# Fitting a minibinder to the sheet edge of a ComEC/Rec2 protein

The surface covered by the binder was the edge of a β-sheet, flanked by hydrophobic side chains and a row of arginines. It belonged to a ComEC/Rec2 family competence protein from Lactobacillaceae. All structures here were computed, and every verdict on binding is a prediction from a modelled interface, not a measurement.

Target sequence: MKVVHPFTPGLGGNEDSMVLTGQYGGLQFMFTGDLGQDGEKKIIAHYPQLRTDVLKLGHHGSKTSSAPEFIQALQPKVGIISAGRHNRYGHPNQETLATLEQQHVPYFNTQTNGMIRYRFRAHHPGYWETVMKEDAT

Starting binder, 63 residues: MEYDVAIADDDEKTYVALLEKIDGRWVVIQLYRIDKNGVTENPDLEDDDTFEIASELIALTNR

Folding the sequences together gives this model.
Amino acid sequence: MKVVHPFTPGLGGNEDSMVLTGQYGGLQFMFTGDLGQDGEKKIIAHYPQLRTDVLKLGHHGSKTSSAPEFIQALQPKVGIISAGRHNRYGHPNQETLATLEQQHVPYFNTQTNGMIRYRFRAHHPGYWETVMKEDAT
Amino acid sequence: MEYDVAIADDDEKTYVALLEKIDGRWVVIQLYRIDKNGVTENPDLEDDDTFEIASELIALTNR
Repeated sequence: MKVVHPFTPGLGGNEDSMVLTGQYGGLQFMFTGDLGQDGEKKIIAHYPQLRTDVLKLGHHGSKTSSAPEFIQALQPKVGIISAGRHNRYGHPNQETLATLEQQHVPYFNTQTNGMIRYRFRAHHPGYWETVMKEDAT
Repeated sequence: MEYDVAIADDDEKTYVALLEKIDGRWVVIQLYRIDKNGVTENPDLEDDDTFEIASELIALTNR
């Protein structure tokens, strides 16, 4: 059995191709693209037992994504925001950050942390490392 | 064996890479681009933006 597998687009079936998943270093990862709150609600309705340890938030942390019920259902231990330092949309939006903070989900943000890395060895839990800062918020 | 899951942003695109340390150097073994059009697996490295991001991932990981 390989310790590391390629990430899987989608949820292992016919649902939403804007999701990338994988399991690495003892953590389940889920990356969502520009999936809106309606799409998020459809995912948790189809997969009511879906959980993840690491969630990359949709749409660069836009308030059009990251439905509170989506975050609550997945129960992530860590959030990842992928947003440009000079984006014209004010991402991540305050509503998104408030959702994470209200649900006690620490997060990394590429704007402040730079490239985010989860480094691990086979059969061992990993650790987070960032180019700019190592603190999750 | 050592591995990285690396995440970076560039111009409204998210890049997710899986890297493996081979002979003391980090090598990208899978690259994904996530943008408004969805997930692209192993995007064309000869595209200038993708080439720049892949090069930065390798350089920073090998520090």

The binder's first strand paired with the target's edge strand, its Y3, V5 and I7 making backbone hydrogen bonds to target F120, Y118 and I116. Its other strands covered target F7, L20, Y24 and F31, and its helix rested on target M115. Each candidate added substitutions to the template, meaning the best binder so far, and was compared with it.

## The first strand and the neighbouring sheet

The binder substitutions Y3M/L57F were predicted to be neutral, so the template stayed. Methionine on the first strand lost tyrosine's contact with target V4 but kept the packing and backbone bond to target F120. In the helix, phenylalanine met target M115 as leucine had. Both sites apparently allowed some change of hydrophobic shape.

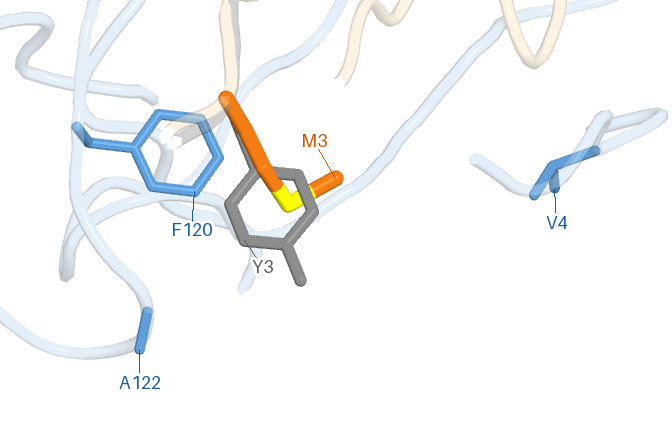
Y3M beside target V4, F120 and A122, with the old side chain gray, the new one orange and target residues blue. Throughout, dashed lines are the polar contacts of just the one model drawn; some don't hold up in repeat predictions, and the text doesn't count them.

V5A/K36M was expected to reduce affinity sharply, and no reliable complex emerged. Binder V5 had nestled against target F7 and Y24, whereas loop residue K36 had only grazed the target. Shrinking valine probably left a hydrophobic gap, although it was not changed alone.

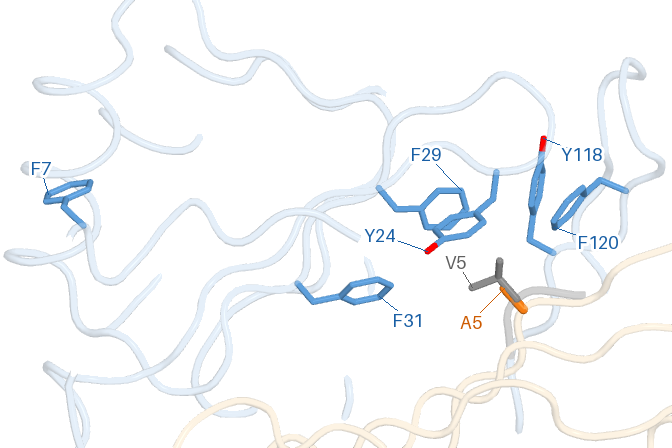
V5A among target F7, Y24, F29 and F31.

For E2Y/Y3W/E12D/L18D, the predicted effect was strongly negative. The binder shifted, its I7 left target F31, and its D18 lost the hold that leucine had on target V4 and Y24. Binder D12 formed a salt bridge with target K56 but also approached the like-charged target D34. New packing of binder Y2 on target R119, and W3 on target R121 and A122, evidently did not compensate.

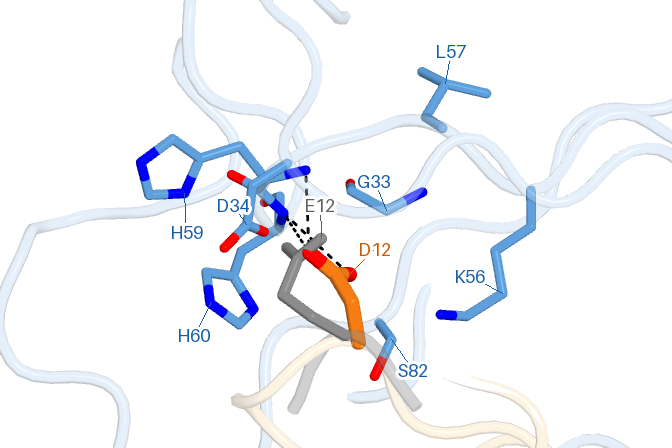
E12D near target D34, K56, H59 and H60, with the old binder laid onto the new pose.

Y3W/K13I/L18K/L60K was far less likely to bind, by the model. Binder K18 retained target Y24 but lost V4, and binder K60 retained target M115 but lost V131 and a backbone bond to R117. Binder W3 still met target F120, while position 13 remained peripheral. Placing charges at two hydrophobic contacts was a plausible cost.

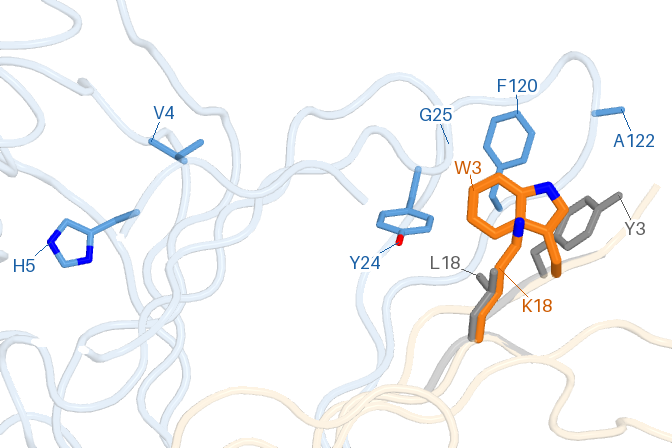
Y3W and L18K beside target V4, Y24 and F120.

With Y3L/A6M, computed binding went down steeply. Binder L3 kept target F120 and lost V4, just as methionine had without penalty. At binder position 6, the longer side chain moved from target M115 to R117, while binder I7 lost target F31. Crowding at position 6 may have disturbed the strand's seating.

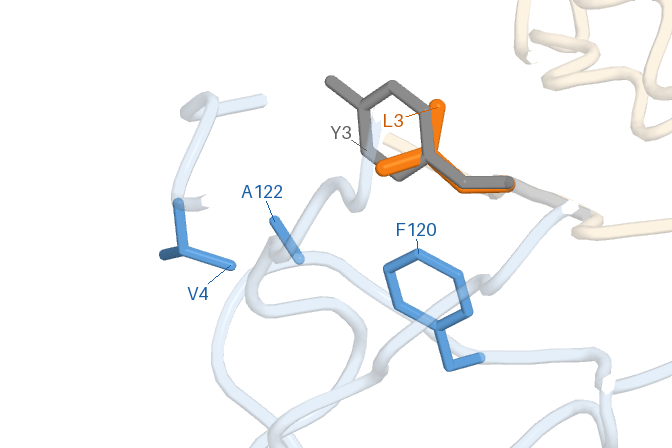
Y3L beside target V4, F120 and A122.

E2Q/G38R was predicted to be highly deleterious. Binder position 2 gave up its charge and moved from target R121 to R119. Binder G38 had brushed target M18, but arginine found no stable partner. These small contact changes did not explain so large a drop, though losing glycine may have strained the loop.

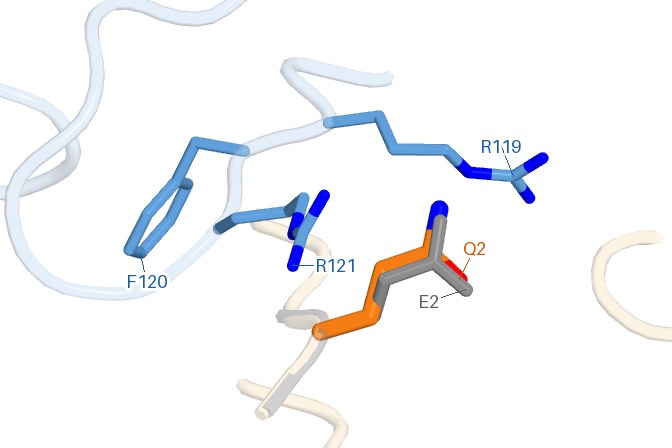
E2Q near target R119, F120 and R121.

The candidate D4R/I7L had a strongly negative predicted effect, and the model could not place it with confidence. Binder D4 had formed a salt bridge with target R119, so arginine probably brought repulsion. Leucine, branched differently from isoleucine, may also have fitted poorly among target F31, I80 and I116.

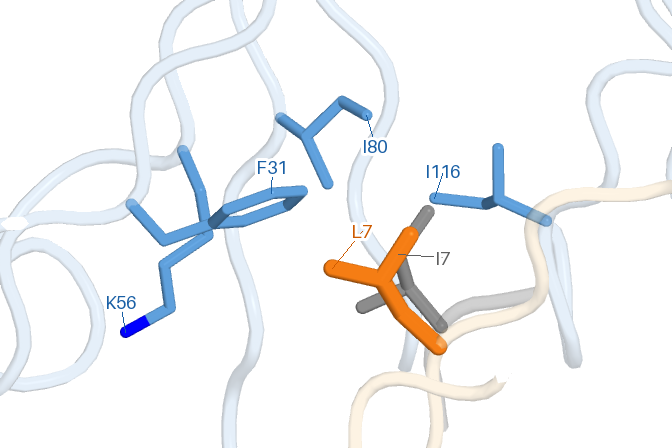
I7L among target F31, K56, I80 and I116.

Y3Q/D35E was expected to reduce affinity. Glutamine at binder position 3 preserved both contacts with target F120 but offered it a more polar surface. The binder loop drew away from target D34, and binder V16 and Y32 lost target L20. No single cause stood out, and the starting design remained the template.

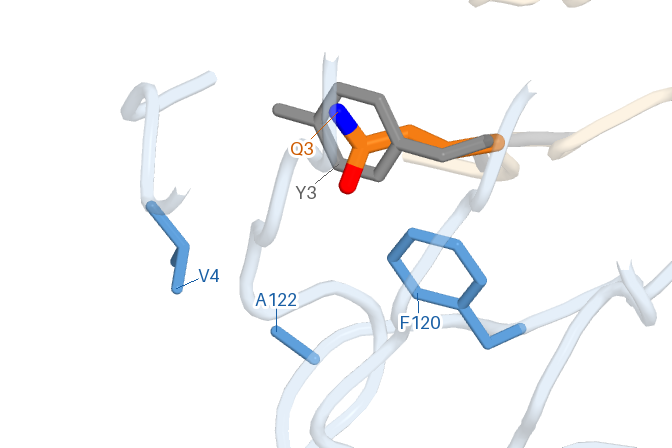
Y3Q beside target V4, F120 and A122.

## The face along target M115 and the arginines

L19R/L57M was predicted to be beneficial and became the template. Binder M57 replaced leucine against target M115, perhaps fitting more easily because methionine is flexible. On the binder's second strand, L19 had made no lasting contact, and R19 now lay near the like-charged target R117, hardly an obvious advantage. Meanwhile, binder D4 switched its salt bridge to target R117, and binder E2 paired with target R119. Neither substitution could be credited separately.

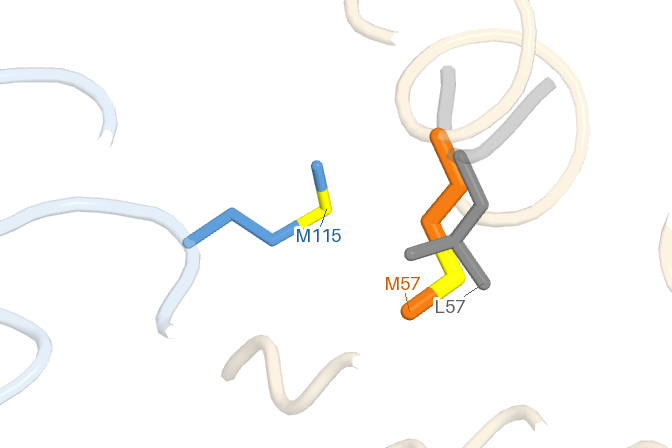
L57M against target M115.

Computed binding fell heavily for D4H/T14V/V16A/V39S, which had no dependable pose. In the template, binder D4 had paired with target R117 and binder T14 had hydrogen-bonded to target S82. Binder V16 and V39 had covered target F31 and M18, respectively. Removing a charge, a hydroxyl and hydrophobic bulk together probably undermined several parts of the interface.

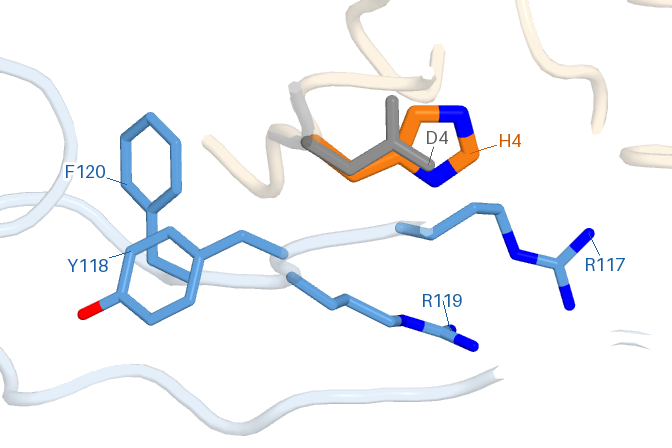
D4H beside target R117, Y118, R119 and F120.

A6Q/K13T was less likely to bind, by the model. Binder Q6 still touched target M115, and T13, like lysine, only skimmed target H60. The contacts offered no clear explanation, although, as with A6M, a long side chain had replaced a small one on the paired strand.

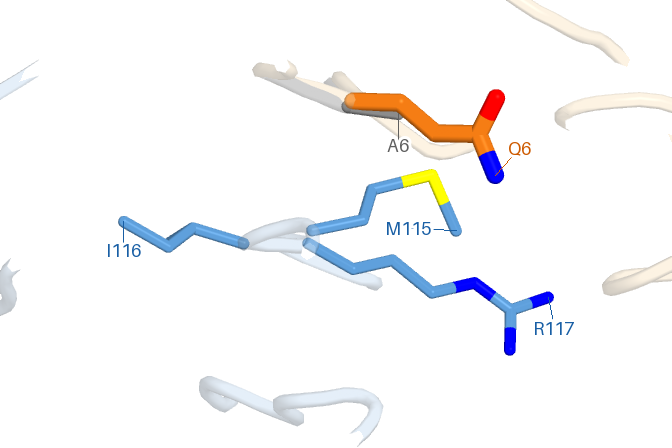
A6Q beside target M115, I116 and R117.

Changing the binder's two ends with M1D/R63M left computed binding essentially unchanged, and neither substitution was kept. Binder D1 gained a salt bridge to target R121, while position 63 lost its faint contact with target V131 and binder V39 left target M18. An ion pair at an exposed terminus may have been worth little.

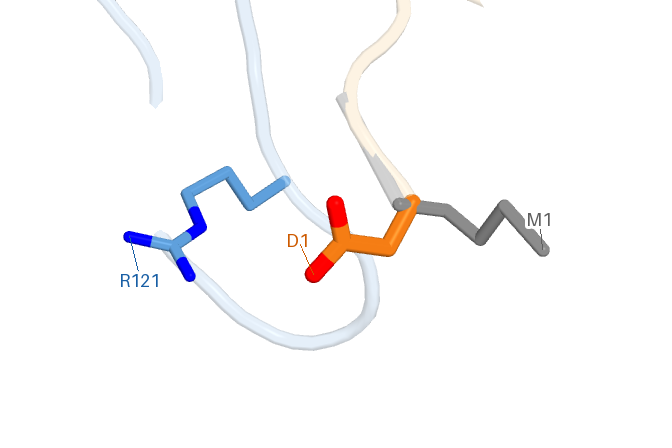
M1D near target R121.

E2R/I7P/R19E/M57K was predicted to be severely deleterious and yielded no credible complex. Proline lacks the amide hydrogen used in strand pairing, so it probably disrupted binder position 7's bond to target I116. The substitutions also reversed the binder charge facing target R119 and put lysine at the contact with target M115. Any benefit of binder E19 near target R117 was hidden.

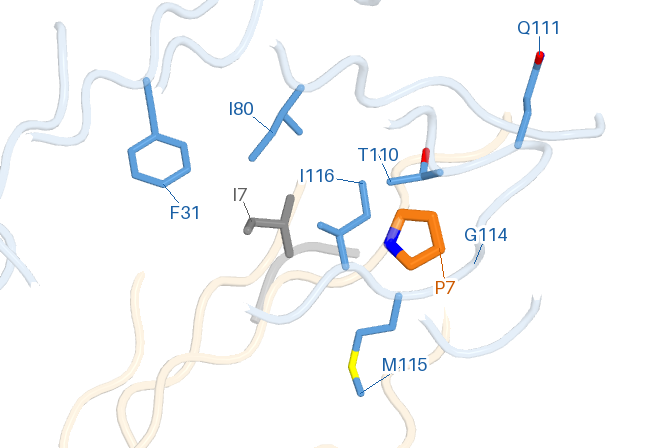
I7P near target F31, I80 and I116, with the variant laid onto the earlier design's pose.

## The margins of the sheet and the helix

A8I/E12G/Q30R/N42L was expected to enhance affinity, and all its substitutions passed into the template. Binder I8 reached target K133, which alanine had not, and R30 on the third strand gained packing against target P6. Binder loop residues G12 and L42 made little or no contact. Binder V39 also gained a backbone bond to target S17 and packing on target L20. A broader interface was a reasonable explanation for the joint gain.

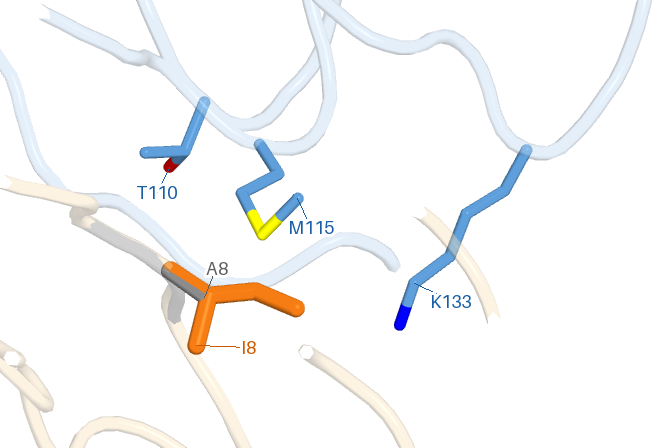
A8I near target T110, M115 and K133.

The predicted effect of L60F/T61L in the binder helix was neutral, and the template was retained. Phenylalanine lost leucine's packing on target M115 and K133, binder M57 also left M115, and binder L61 only brushed it. Binder G12 gained a hydrogen bond to target H60. Close helix packing thus seemed at least partly dispensable.

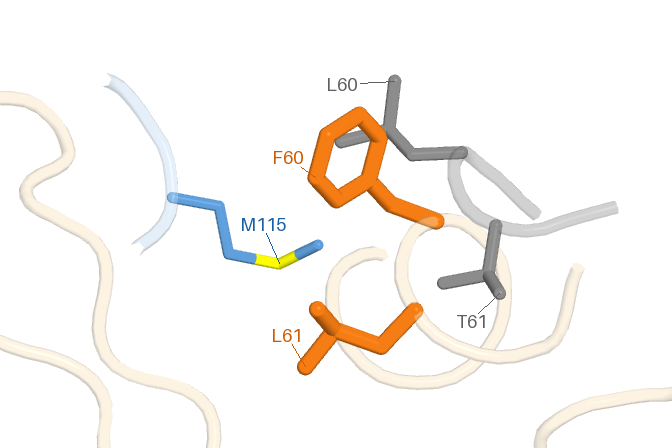
L60F and T61L near target M115, with the old binder laid onto the new pose.

E2K/A6P/L18E/R30N was much less likely to bind, by the model, which found no trustworthy pose. The binder acquired a proline in its paired strand and a positive charge where E2 had met target R119. Its L18, formerly against target V4 and Y24, became charged, and the arginine that had reached target P6 was gone. Any of these could have contributed.

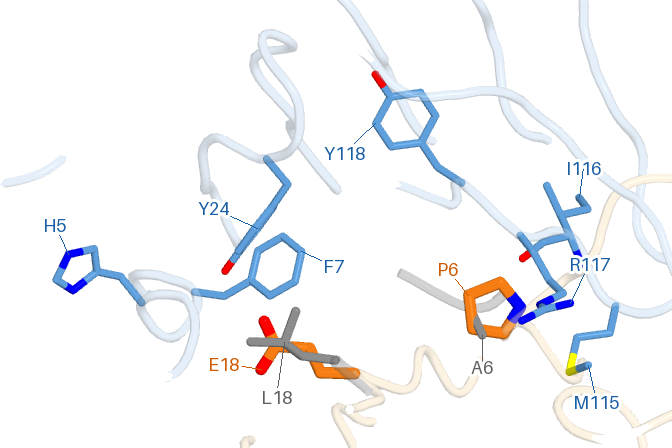
L18E and A6P near target F7, Y24, M115 and R117, with the variant laid onto the earlier design's pose.

With T61D/R63Q, computed binding went up, and this candidate became the template. Binder T61 had scarcely reached the target, whereas aspartate formed salt bridges with target R117 and R119. Binder D4 returned to target R119 as E2 released it, and binder V5 gained target F29. Binder Q63 stayed peripheral, so the aspartate was the likelier cause, though removing an arginine may also have helped.

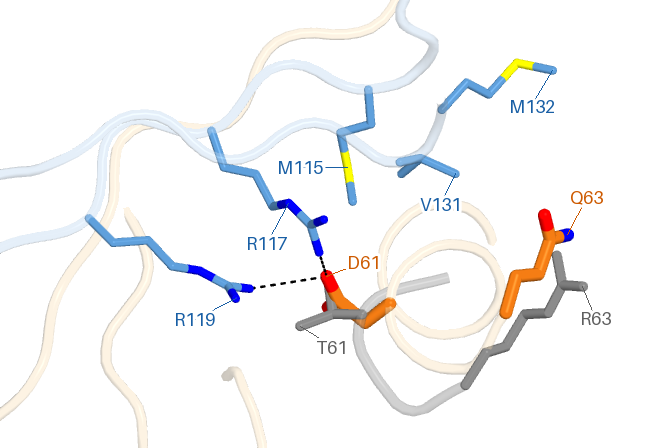
T61D and R63Q near target R117, R119, V131 and M132.

R19W/I34V/K36H/D61N was expected to reduce affinity greatly. Binder N61 hydrogen-bonded to target R117 and R119 but could no longer offset their charge. The shorter binder V34 lost isoleucine's contact with target F31. Binder W19 found no partner, and H36 settled against target D34. The lost ion pairs and hydrophobic packing were both plausible causes.

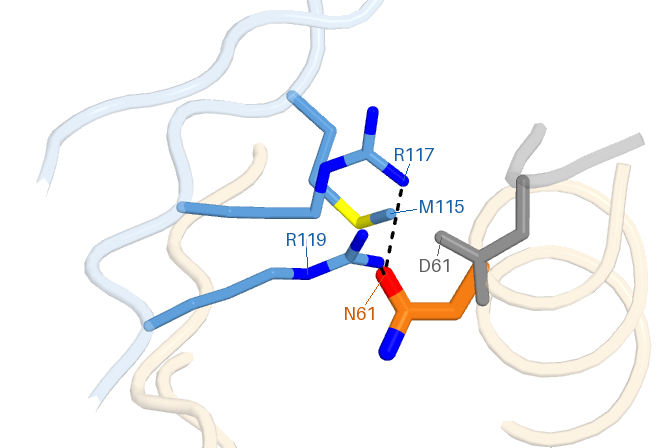
D61N beside target M115, R117 and R119.

Y3R/M57Q had a negative predicted effect and was not adopted. Binder R3 kept target F120 and exchanged target V4 for Y24, while binder Q57 and L60 drew away from target M115. Since that helix packing had been lost before without penalty, the introduction of polar groups at hydrophobic sites may have mattered more.

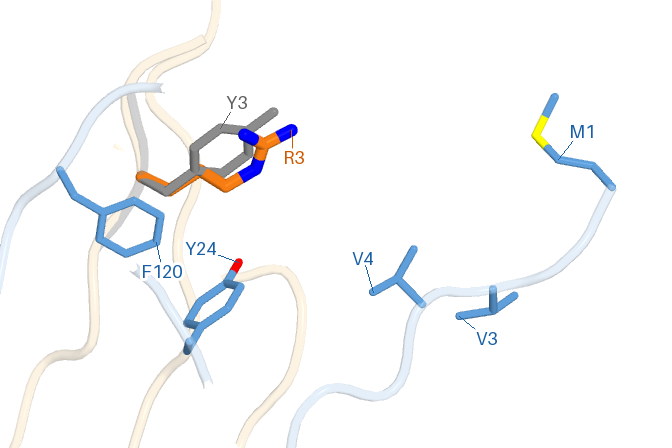
Y3R near target V4, Y24 and F120.

## The interface as a whole

The best design was the T61D/R63Q candidate, which also carried L19R/L57M and A8I/E12G/Q30R/N42L. Its interface was modelled with confidence, and it was predicted to bind far better than the starting design.

Final sequence: MEYDVAIIDDDGKTYVALREKIDGRWVVIRLYRIDKNGVTELPDLEDDDTFEIASEMIALDNQ

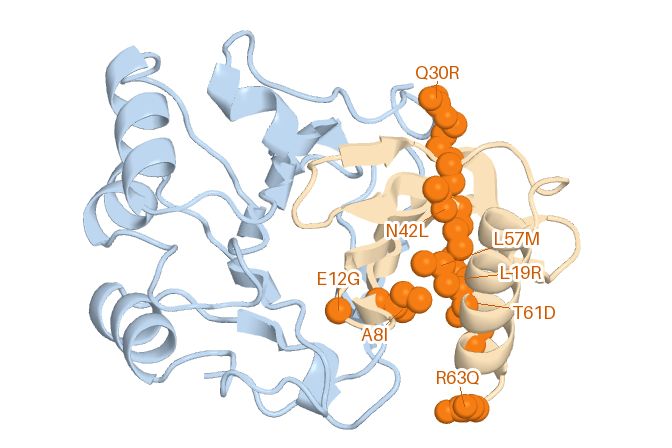
The final complex, with the target pale blue, the binder pale orange and side chains that differ from the start as orange spheres.

The predictions favored an intact strand pairing through binder positions 3, 5 and 7, with tyrosine or methionine against target F120, valine against target F7 and Y24, and isoleucine among target F31, I80 and I116. Around this core, they favored a small binder residue at 6, a hydroxyl at 14 for target S82, and hydrophobic residues at 16, 18, 34, 39 and 57. Acidic residues at binder positions 4 and 61 suited target R117 and R119.

The predictions disfavored prolines in the paired strand, smaller side chains in the hydrophobic core, charges at binder position 18, and loss of the acids at 2, 4 and 61. Because substitutions always came in groups, these preferences remained inferences about individual positions.